# Tuning a nanobody against a plasmid maintenance antidote protein

The target is a plasmid maintenance system antidote protein from Selenomonas, or possibly one domain of it.

Target sequence: MVRSKNTIATPPGATIREQLEDRGMTQKNFALRMNLSEKHVSQLINGDVRLTPEIAERLEMVLGIPASFWNNLEAIYQEKLAKVKD

Starting nanobody, numbered sequentially along the chain: QVQLVESGGGLVQAGGSLRLSCAASERTDDIETMGWFRQAPGKEREFVAAIILIIGYTDYADSVKGRFTISRDNNKNTISLQMNSLKPEDTAVYYCAASLRLSVKLRESRVDHWGQGTQVTVSS

Predicted complex (target, then binder):
């Protein structure tokens, strides 16, 4: 979770990391299930790349959490990022 | 710091309904997840329902799915629990819980603030 005194920016990757920890799933195994490289998974978790609608659908298939959840969380994160970068 | 104030508990007959409410003592943007736990006499406190405030995503214990509905009120730091089709086994002290973490699963260890609890008693 990335915080500042004026704005909070929580990347969707933090929620992904929590899900992997709760399930005892490694990033390597998660990458295989997502059909993504380990590098792409690391970047997604760290907030270095956008969470696309296609990735949101894959997250639903792998984690059982609706694509709309991920898409909404990404939209909120990008909005907060735009406010913080100044 | 943040104080959680529950209301709406009471005595109701089996098959009845109650609506619990919980408000933070002051509005704060730090709370990400709120929910309800309950504790029956002689049992461990157990999860009931939770909601992620900013997106409205809800999670329920299997024992209450389809009967209980958690919602956010117009105030983002205020939640309600509508309890329908109540059973004697729903009798417990219900605790409001708040977490600074945005959690899909609100585990007890992730709770940062607890309410004082409100008694719900369901008679047969």
């Amino acid at each position: 979770m990335v915080r500042s005194k004026n704005t909070i920016a929580t990347p969707p990757g933090a929620t992904i990391r929590e899900q992997l920890e709760d399930r005892g799933m490694t990033q390597k195994n998660f990458a295989l299930r997502m059909n993504l490289s380990e590098k792409h998974v690391s970047q997604l978790i760290n907030g270095d790349v956008r969470l696309t609608p296609e990735i949101a659908e894959r997250l639903e298939m792998v984690l059982g959490i609706p694509a709309s959840f991920w898409n909404n969380l990404e939209a909120i994160y990008q909005e907060k990022l735009a406010k913080v970068k100044d | 710091q943040v104080q959680l104030v529950e209301s709406g508990g009471g005595l109701v007959q089996a098959g009845g309904s109650l609506r619990l409410s919980c408000a933070a003592s002051e509005r704060t943007d730090d709370i990400e997840t709120m929910g309800w736990f309950r504790q029956a006499p002689g049992k461990e406190r157990e999860f009931v329902a939770a909601i992620i405030l900013i997106i409205g995503y809800t999670d329920y214990a299997d024992s209450v799915k389809g009967r209980f509905t958690i919602s956010r009120d117009n105030n983002k730091n205020t939640i309600s629990l509508q309890m329908n089709s109540l059973k004697p086994e729903d009798t417990a002290v219900y605790y409001c819980a708040a977490s600074l973490r945005l959690s899909v699963k609100l585990r007890e260890s992730r709770v940062d603030h607890w309410g004082q609890g409100t008694q719900v008693t369901v008679s047969s």

All structures and outcomes here are predicted by models, and none has been checked by experiment.

## 1. R110→E

The change R110→E, in the binder's CDR3, is predicted to weaken binding greatly relative to the starting design, our incumbent. The arginine lies against the target's E18 and forms salt bridges with E18 and D22, both in helix. Glutamate would bring a negative charge up to these carboxylates, and repulsion may be why the mutant cannot be placed reliably on the target.

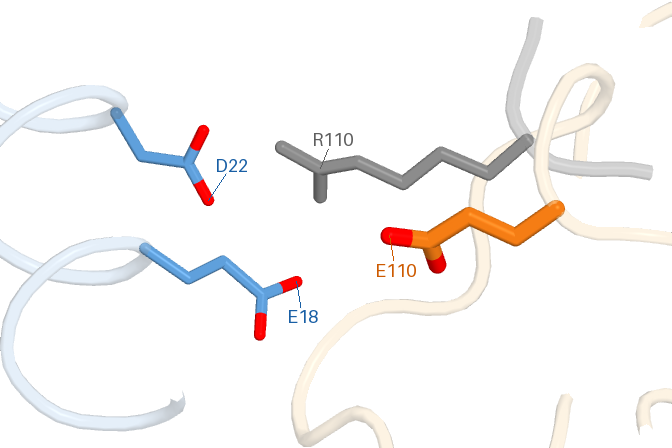
R110→E near target E18 and D22, with the old side chain in gray, the new one in orange and target residues in blue. Dashes in these pictures mark polar contacts in a single prediction; only those that persist from model to model count as bonds in the text.

## 2. I55→Y

With I55→Y in CDR2, the mutant scores far below the incumbent. The binder's I55 makes a nonpolar contact with the target's F69, whereas the tyrosine version has no dependable modelled pose. A long, rigid ring with a hydroxyl may not fit where a compact aliphatic group does.

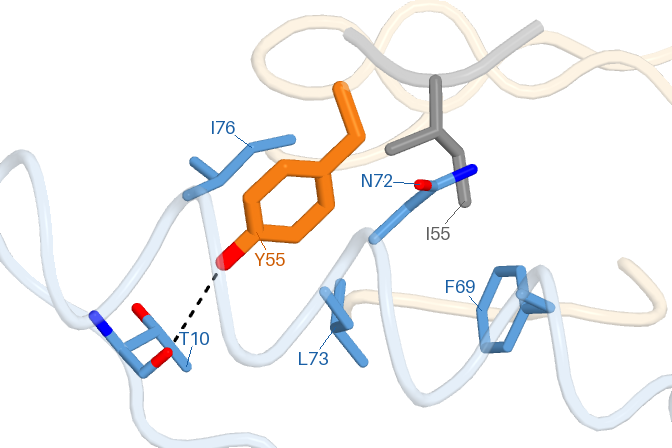
I55→Y, shown with target T10, F69, N72, L73 and I76.

## 3. Y57→N

The CDR2 change Y57→N underperforms badly in silico. The tyrosine also rests on the target's F69, and without it the placement of the binder becomes uncertain. Asparagine is short and polar, so it probably cannot replace the broad surface that one aromatic ring offers another.

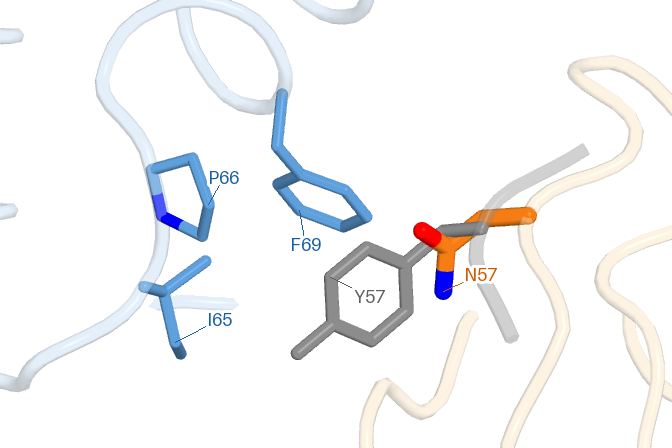
Y57→N beside target I65, P66 and F69.

## 4. R110→D

R110→D brings a steep fall in predicted binding. The arginine's salt bridges to the target's E18 and D22 are impossible for aspartate, and no trustworthy pose emerges. Shortening the acid does not appear to make it any more welcome among the target's own acids.

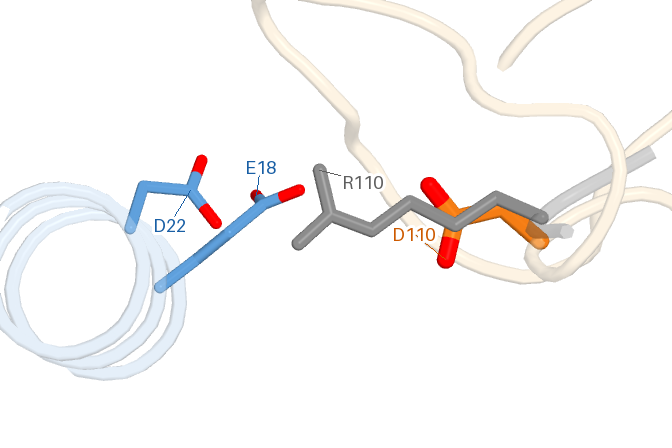
R110→D with target E18 and D22.

## 5. R110→L

The R110→L mutant also scores well below the incumbent, and its position on the target is unresolved. Leucine carries no charge to repel the target's E18 and D22, but neither can it pair with them. This suggests that losing arginine's interactions is costly in itself. The starting design remains the incumbent.

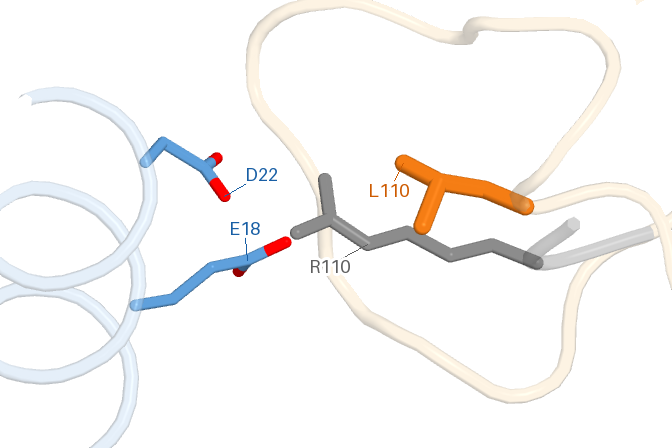
R110→L facing target E18 and D22.

## 6. L53→W, L100→E and V104→P

Together, L53→W in CDR2 and L100→E and V104→P in CDR3 are predicted to strengthen binding. This mutant becomes the incumbent.

Binder positions 53 and 100 make no persistent contact with the target before or after. At 104, valine touches the target's I65 and F69, while proline keeps these and adds T15 and Q19. Its ring may both fit this surface and restrain the loop, though the gain cannot be assigned to any one change.

Elsewhere, the binder's I55, Y57 and R101 gain packing against the target's I76, P66 and E18, respectively. The binder's S103 loses a hydrogen bond to E18, and the salt bridges from R107 to D22 and from R110 to E18 disappear.

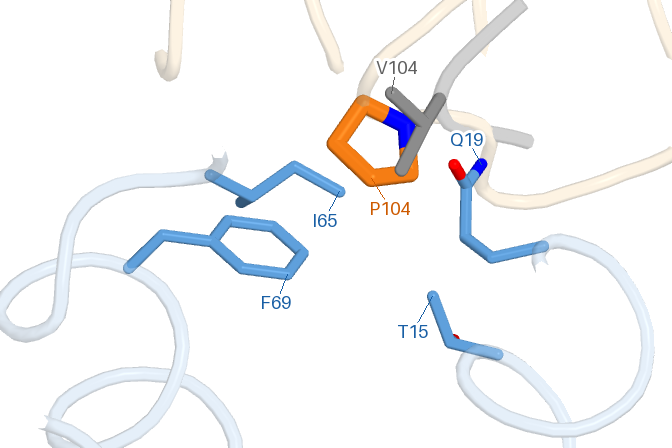
V104→P among target T15, Q19, I65 and F69.

## 7. R110→N

Made on the new incumbent, R110→N is predicted to weaken binding sharply. The arginine now lies along the target's E18 and pairs with E21 and D22, while the asparagine mutant yields no credible pose. Asparagine can donate hydrogen bonds, but it lacks the reach and charge that this acidic patch seems to need.

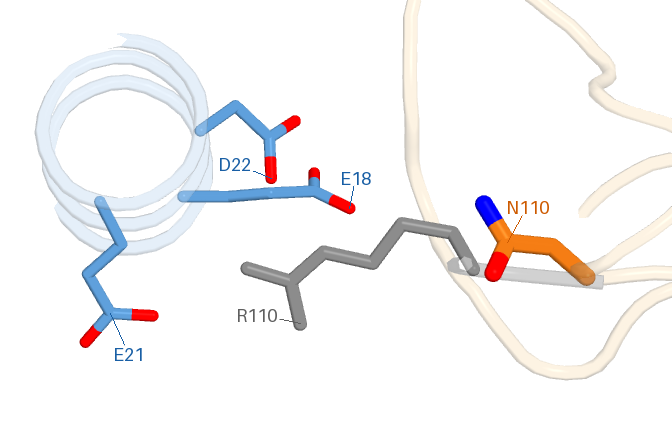
R110→N near target E18, E21 and D22.

## 8. I52→T

The CDR2 change I52→T outperforms the incumbent in silico and is carried forward. Isoleucine sits against the target's F69, which the smaller threonine only grazes.

Around it, the binder's E32 in CDR1 gains a hydrogen bond to the target's T10. The binder's I55 moves from I76 to L73 on the target, and L102 moves from L73 to T10. A smaller residue at 52 may let the neighbouring loops settle more favorably, so giving up direct contact need not hurt.

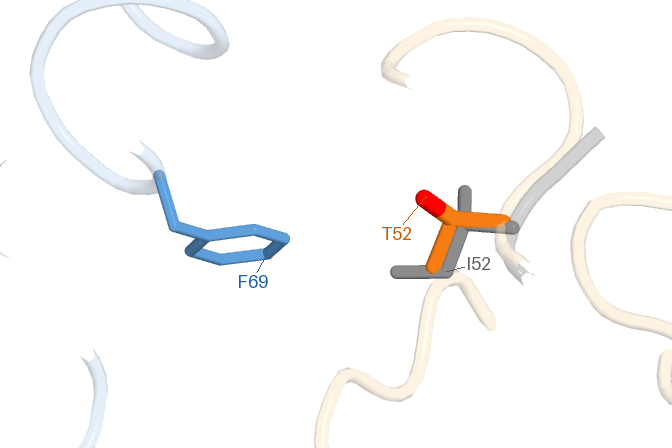
I52→T next to target F69.

## 9. E32→Q, P104→T and R110→H

The combination of E32→Q, P104→T and R110→H scores far below the incumbent, and the model cannot settle on a pose. Each change disturbs a contact: the binder's E32 hydrogen-bonds to target T10, P104 rests on T15, I65 and F69, and R110 pairs with E21 and D22.

Histidine is shorter than arginine and mostly neutral, so the earlier results at 110 make it a plausible culprit. The other two changes may contribute as well.

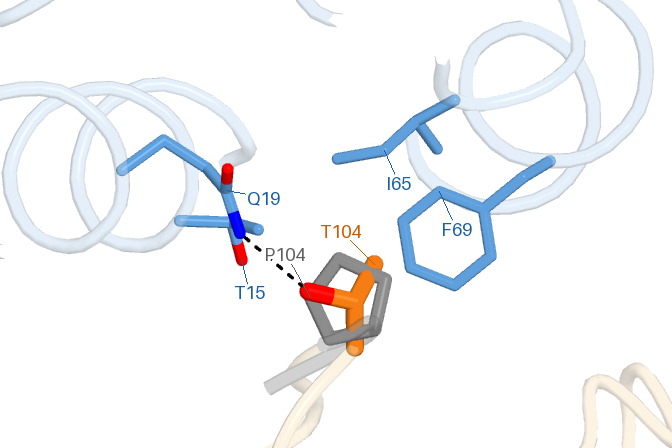
P104→T with target T15, Q19, I65 and F69.

## 10. P104→A

On its own, P104→A causes a large drop in predicted binding. Alanine still touches the target's I65 and F69 but loses T15, and the binder shifts. Its E32 and L102 let go of the target's T10, and its K105 leaves I65.

New contacts, from binder I55 to target N72 and I76 and from binder L102 to target L73, do not compensate. Proline's shape or backbone rigidity probably helps hold CDR3 in place.

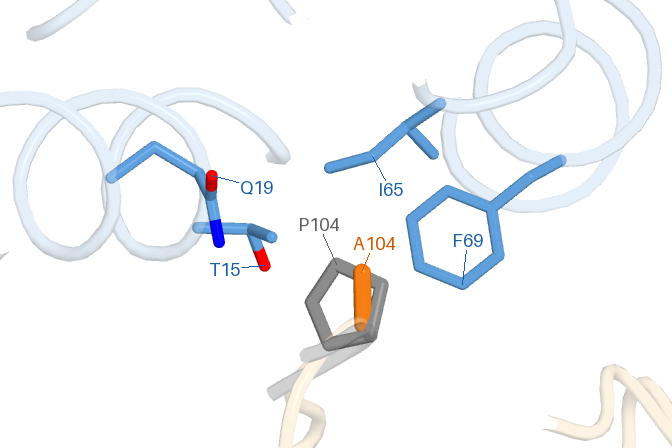
P104→A, drawn with target T15, Q19, I65 and F69.

## 11. S103→A

S103→A in CDR3 is predicted to strengthen binding greatly, and the mutant takes over as incumbent. The serine, which by this stage again hydrogen-bonds to the target's E18, gives way to a methyl group that only brushes Q19.

The binder's I55 gains contact with target N72, L102 with L73, and P104 with Q19. Meanwhile, binder I54 leaves target I76, R101 stops packing on E18, and the L102 backbone loses a hydrogen bond to T15. Removing the hydroxyl may let the loop seat its nonpolar residues better. A hydrogen bond is not automatically an asset, since both partners must give up water to form it.

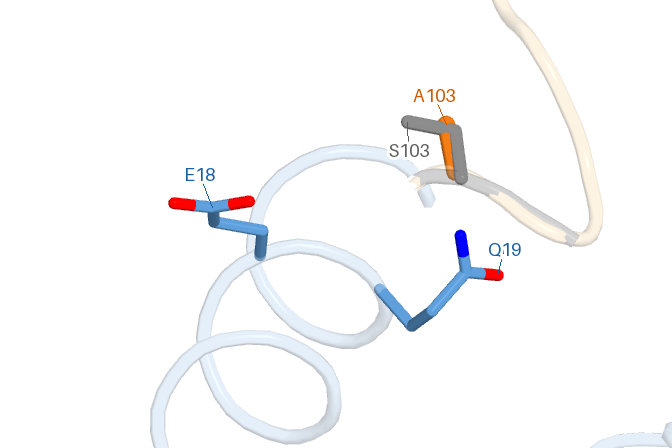
S103→A beside target E18 and Q19.

## 12. T52→H, L102→V and R107→K

This mutant combines T52→H, L102→V and R107→K, and it underperforms heavily in silico. Histidine 52 has no lasting contact where threonine skims the target's F69. Valine 102 keeps target L73 but loses T10 and F69. Lysine 107 stays against target D22 without arginine's hydrogen bond to that residue's backbone.

The pose moves, with binder P104 leaving target T15 and Q19 and the K105 backbone releasing Q19. Reduced reach at 102 and 107 could matter, but the effects cannot be separated.

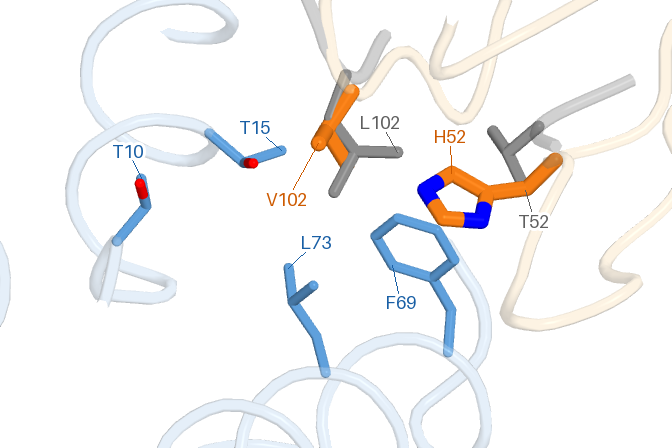
L102→V and T52→H with target T10, T15, F69 and L73.

## 13. P104→I

With P104→I, the mutant scores far below the incumbent. Isoleucine touches the same target residues as proline, namely T15, Q19, I65 and F69, so its own contacts do not explain the loss.

Its neighbours offer a clue: binder L102 leaves target F69, and K105 loses both Q19 and I65, although R107 and R110 gain salt bridges to D22 and E18, respectively. Since a smaller and a larger nonpolar residue both fare poorly, proline's constraint on the loop may be what counts.

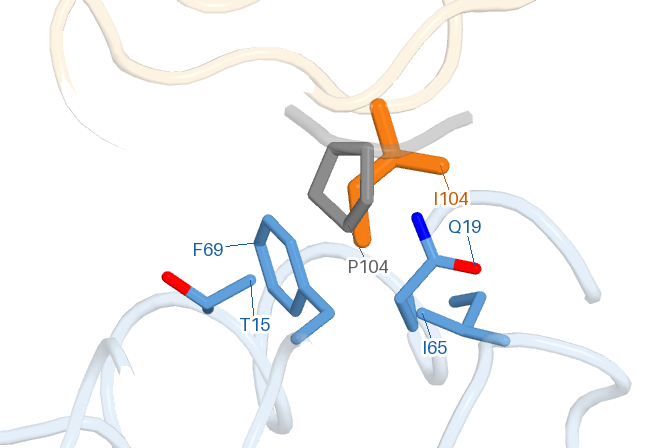
P104→I against target T15, Q19, I65 and F69.

## 14. L102→A

Predicted binding falls steeply with L102→A. Leucine spans the target's T10, F69 and L73, whereas alanine makes only glancing contact with T15 and L73.

The binder repositions, its P104 and K105 losing target Q19 and K105 also losing I65. New packing of binder R101 on target A14 and a salt bridge from R107 to D22 are not enough. Leucine's bulk appears to anchor CDR3, which is consistent with the valine in mutant 12.

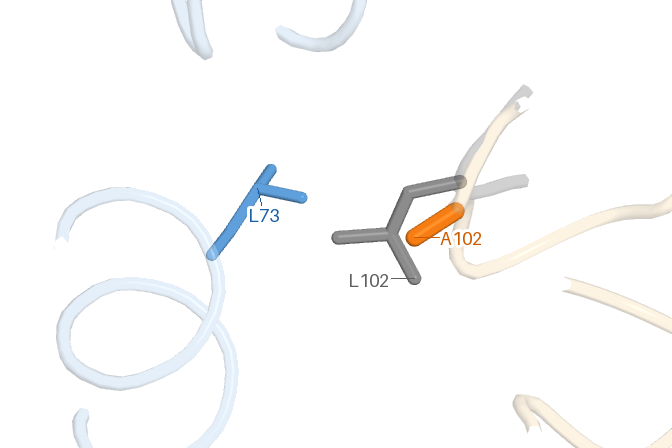
L102→A near target L73, with the old binder superimposed on the new pose.

## 15. K105→Q, S109→R and R110→K

The CDR3 changes K105→Q, S109→R and R110→K are together predicted to weaken binding severely. Residue 105 trades its packing on target I65 and its backbone hydrogen bond to Q19 for a hydrogen bond to R23. Arginine 109 forms a salt bridge to target D22, where serine has no stable contact.

Lysine 110 pairs with target E18 and D22, but lacks arginine's bridge to E21, its packing and its hydrogen bond to the E18 backbone. Binder P104 also loses target Q19, and R107 its bond to the D22 backbone. No single change can be blamed, but positive charge alone does not seem sufficient.

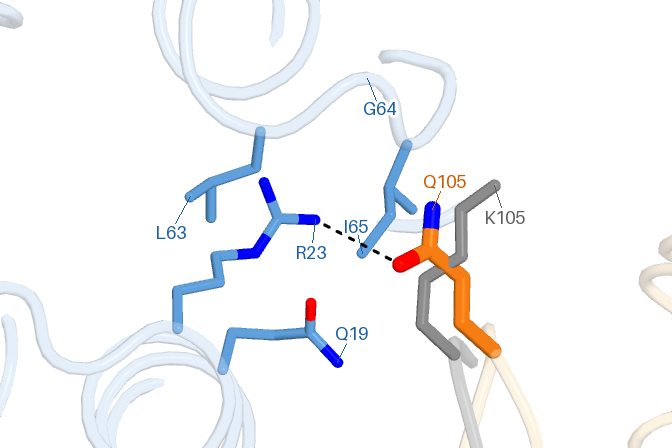
K105→Q with target Q19, R23, L63, G64 and I65.

## 16. R101→K

The CDR3 change R101→K scores below the incumbent, though by less than the other losing mutants. Lysine preserves the salt bridge to the target's E18 and even adds packing against it, so the contacts leave the decline unexplained. Arginine's flat guanidinium group may simply pair better with the carboxylate.

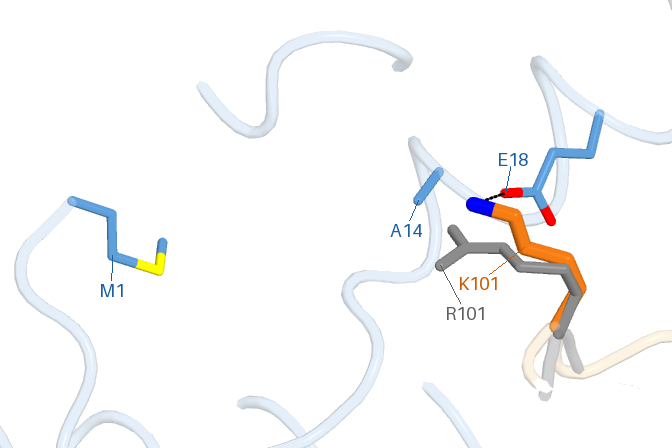
R101→K with target M1, A14 and E18.

## 17. T52→I, I55→L and S109→D

Combining T52→I, I55→L and S109→D gives a mutant that underperforms by a wide margin in silico. Isoleucine 52 restores packing on the target's F69, and leucine 55 adds I76 to its contacts with F69, N72 and L73. Aspartate 109, like serine, makes no regular contact.

Binder I54 regains target I76, R101 packs on E18, and the L102 backbone bonds to T15. However, binder P104 loses target T15, and K105 loses Q19 and I65. Extra CDR2 packing may come at the expense of CDR3, as mutant 8 hints, but an added acid near the target's acidic patch could also hurt.

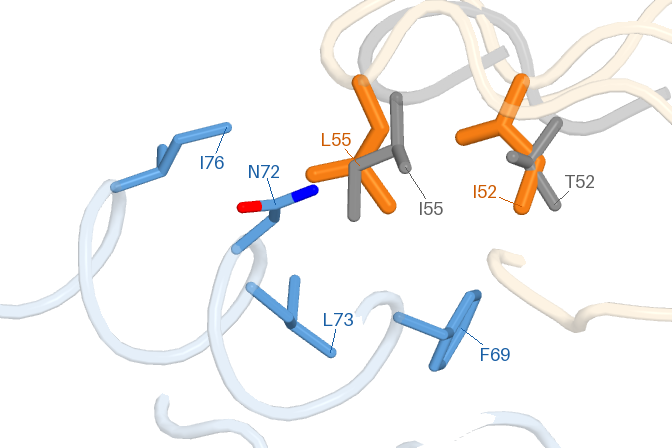
I55→L and T52→I with target F69, N72, L73 and I76.

## What the predictions favor

The best design is mutant 11, which carries I52→T, L53→W, L100→E, S103→A and V104→P. It scores far above the starting design, and its interface is modelled with confidence.

Final sequence: QVQLVESGGGLVQAGGSLRLSCAASERTDDIETMGWFRQAPGKEREFVAAITWIIGYTDYADSVKGRFTISRDNNKNTISLQMNSLKPEDTAVYYCAASERLAPKLRESRVDHWGQGTQVTVSS

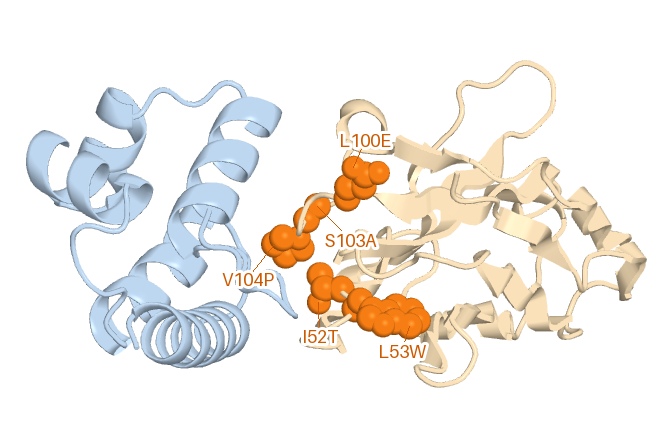
The whole final complex, with the target in pale blue, the binder in pale orange and side chains that differ from the start as orange spheres.

The predictions favor a binder that covers the target's nonpolar surface around I65, P66, F69 and L73. That means an aliphatic residue such as isoleucine at binder position 55, an aromatic ring at 57, leucine's bulk at 102 and proline at 104. Small residues do better in between, with threonine preferred to isoleucine at 52 and alanine to serine at 103.

The target's acidic E18, E21 and D22 call for arginine, most clearly at binder position 110 and also at 101. Binder R107 on target D22, K105 on Q19 and I65, and E32 on T10 complete the modelled interface, although none is changed in isolation.

The changes to avoid are acidic or neutral residues at 110, tyrosine at 55, a small polar residue at 57, truncation at 102 and replacement of the proline at 104. In these models, extra salt bridges or packing do not repay a disturbance to the fit of CDR3 residues 102 to 105.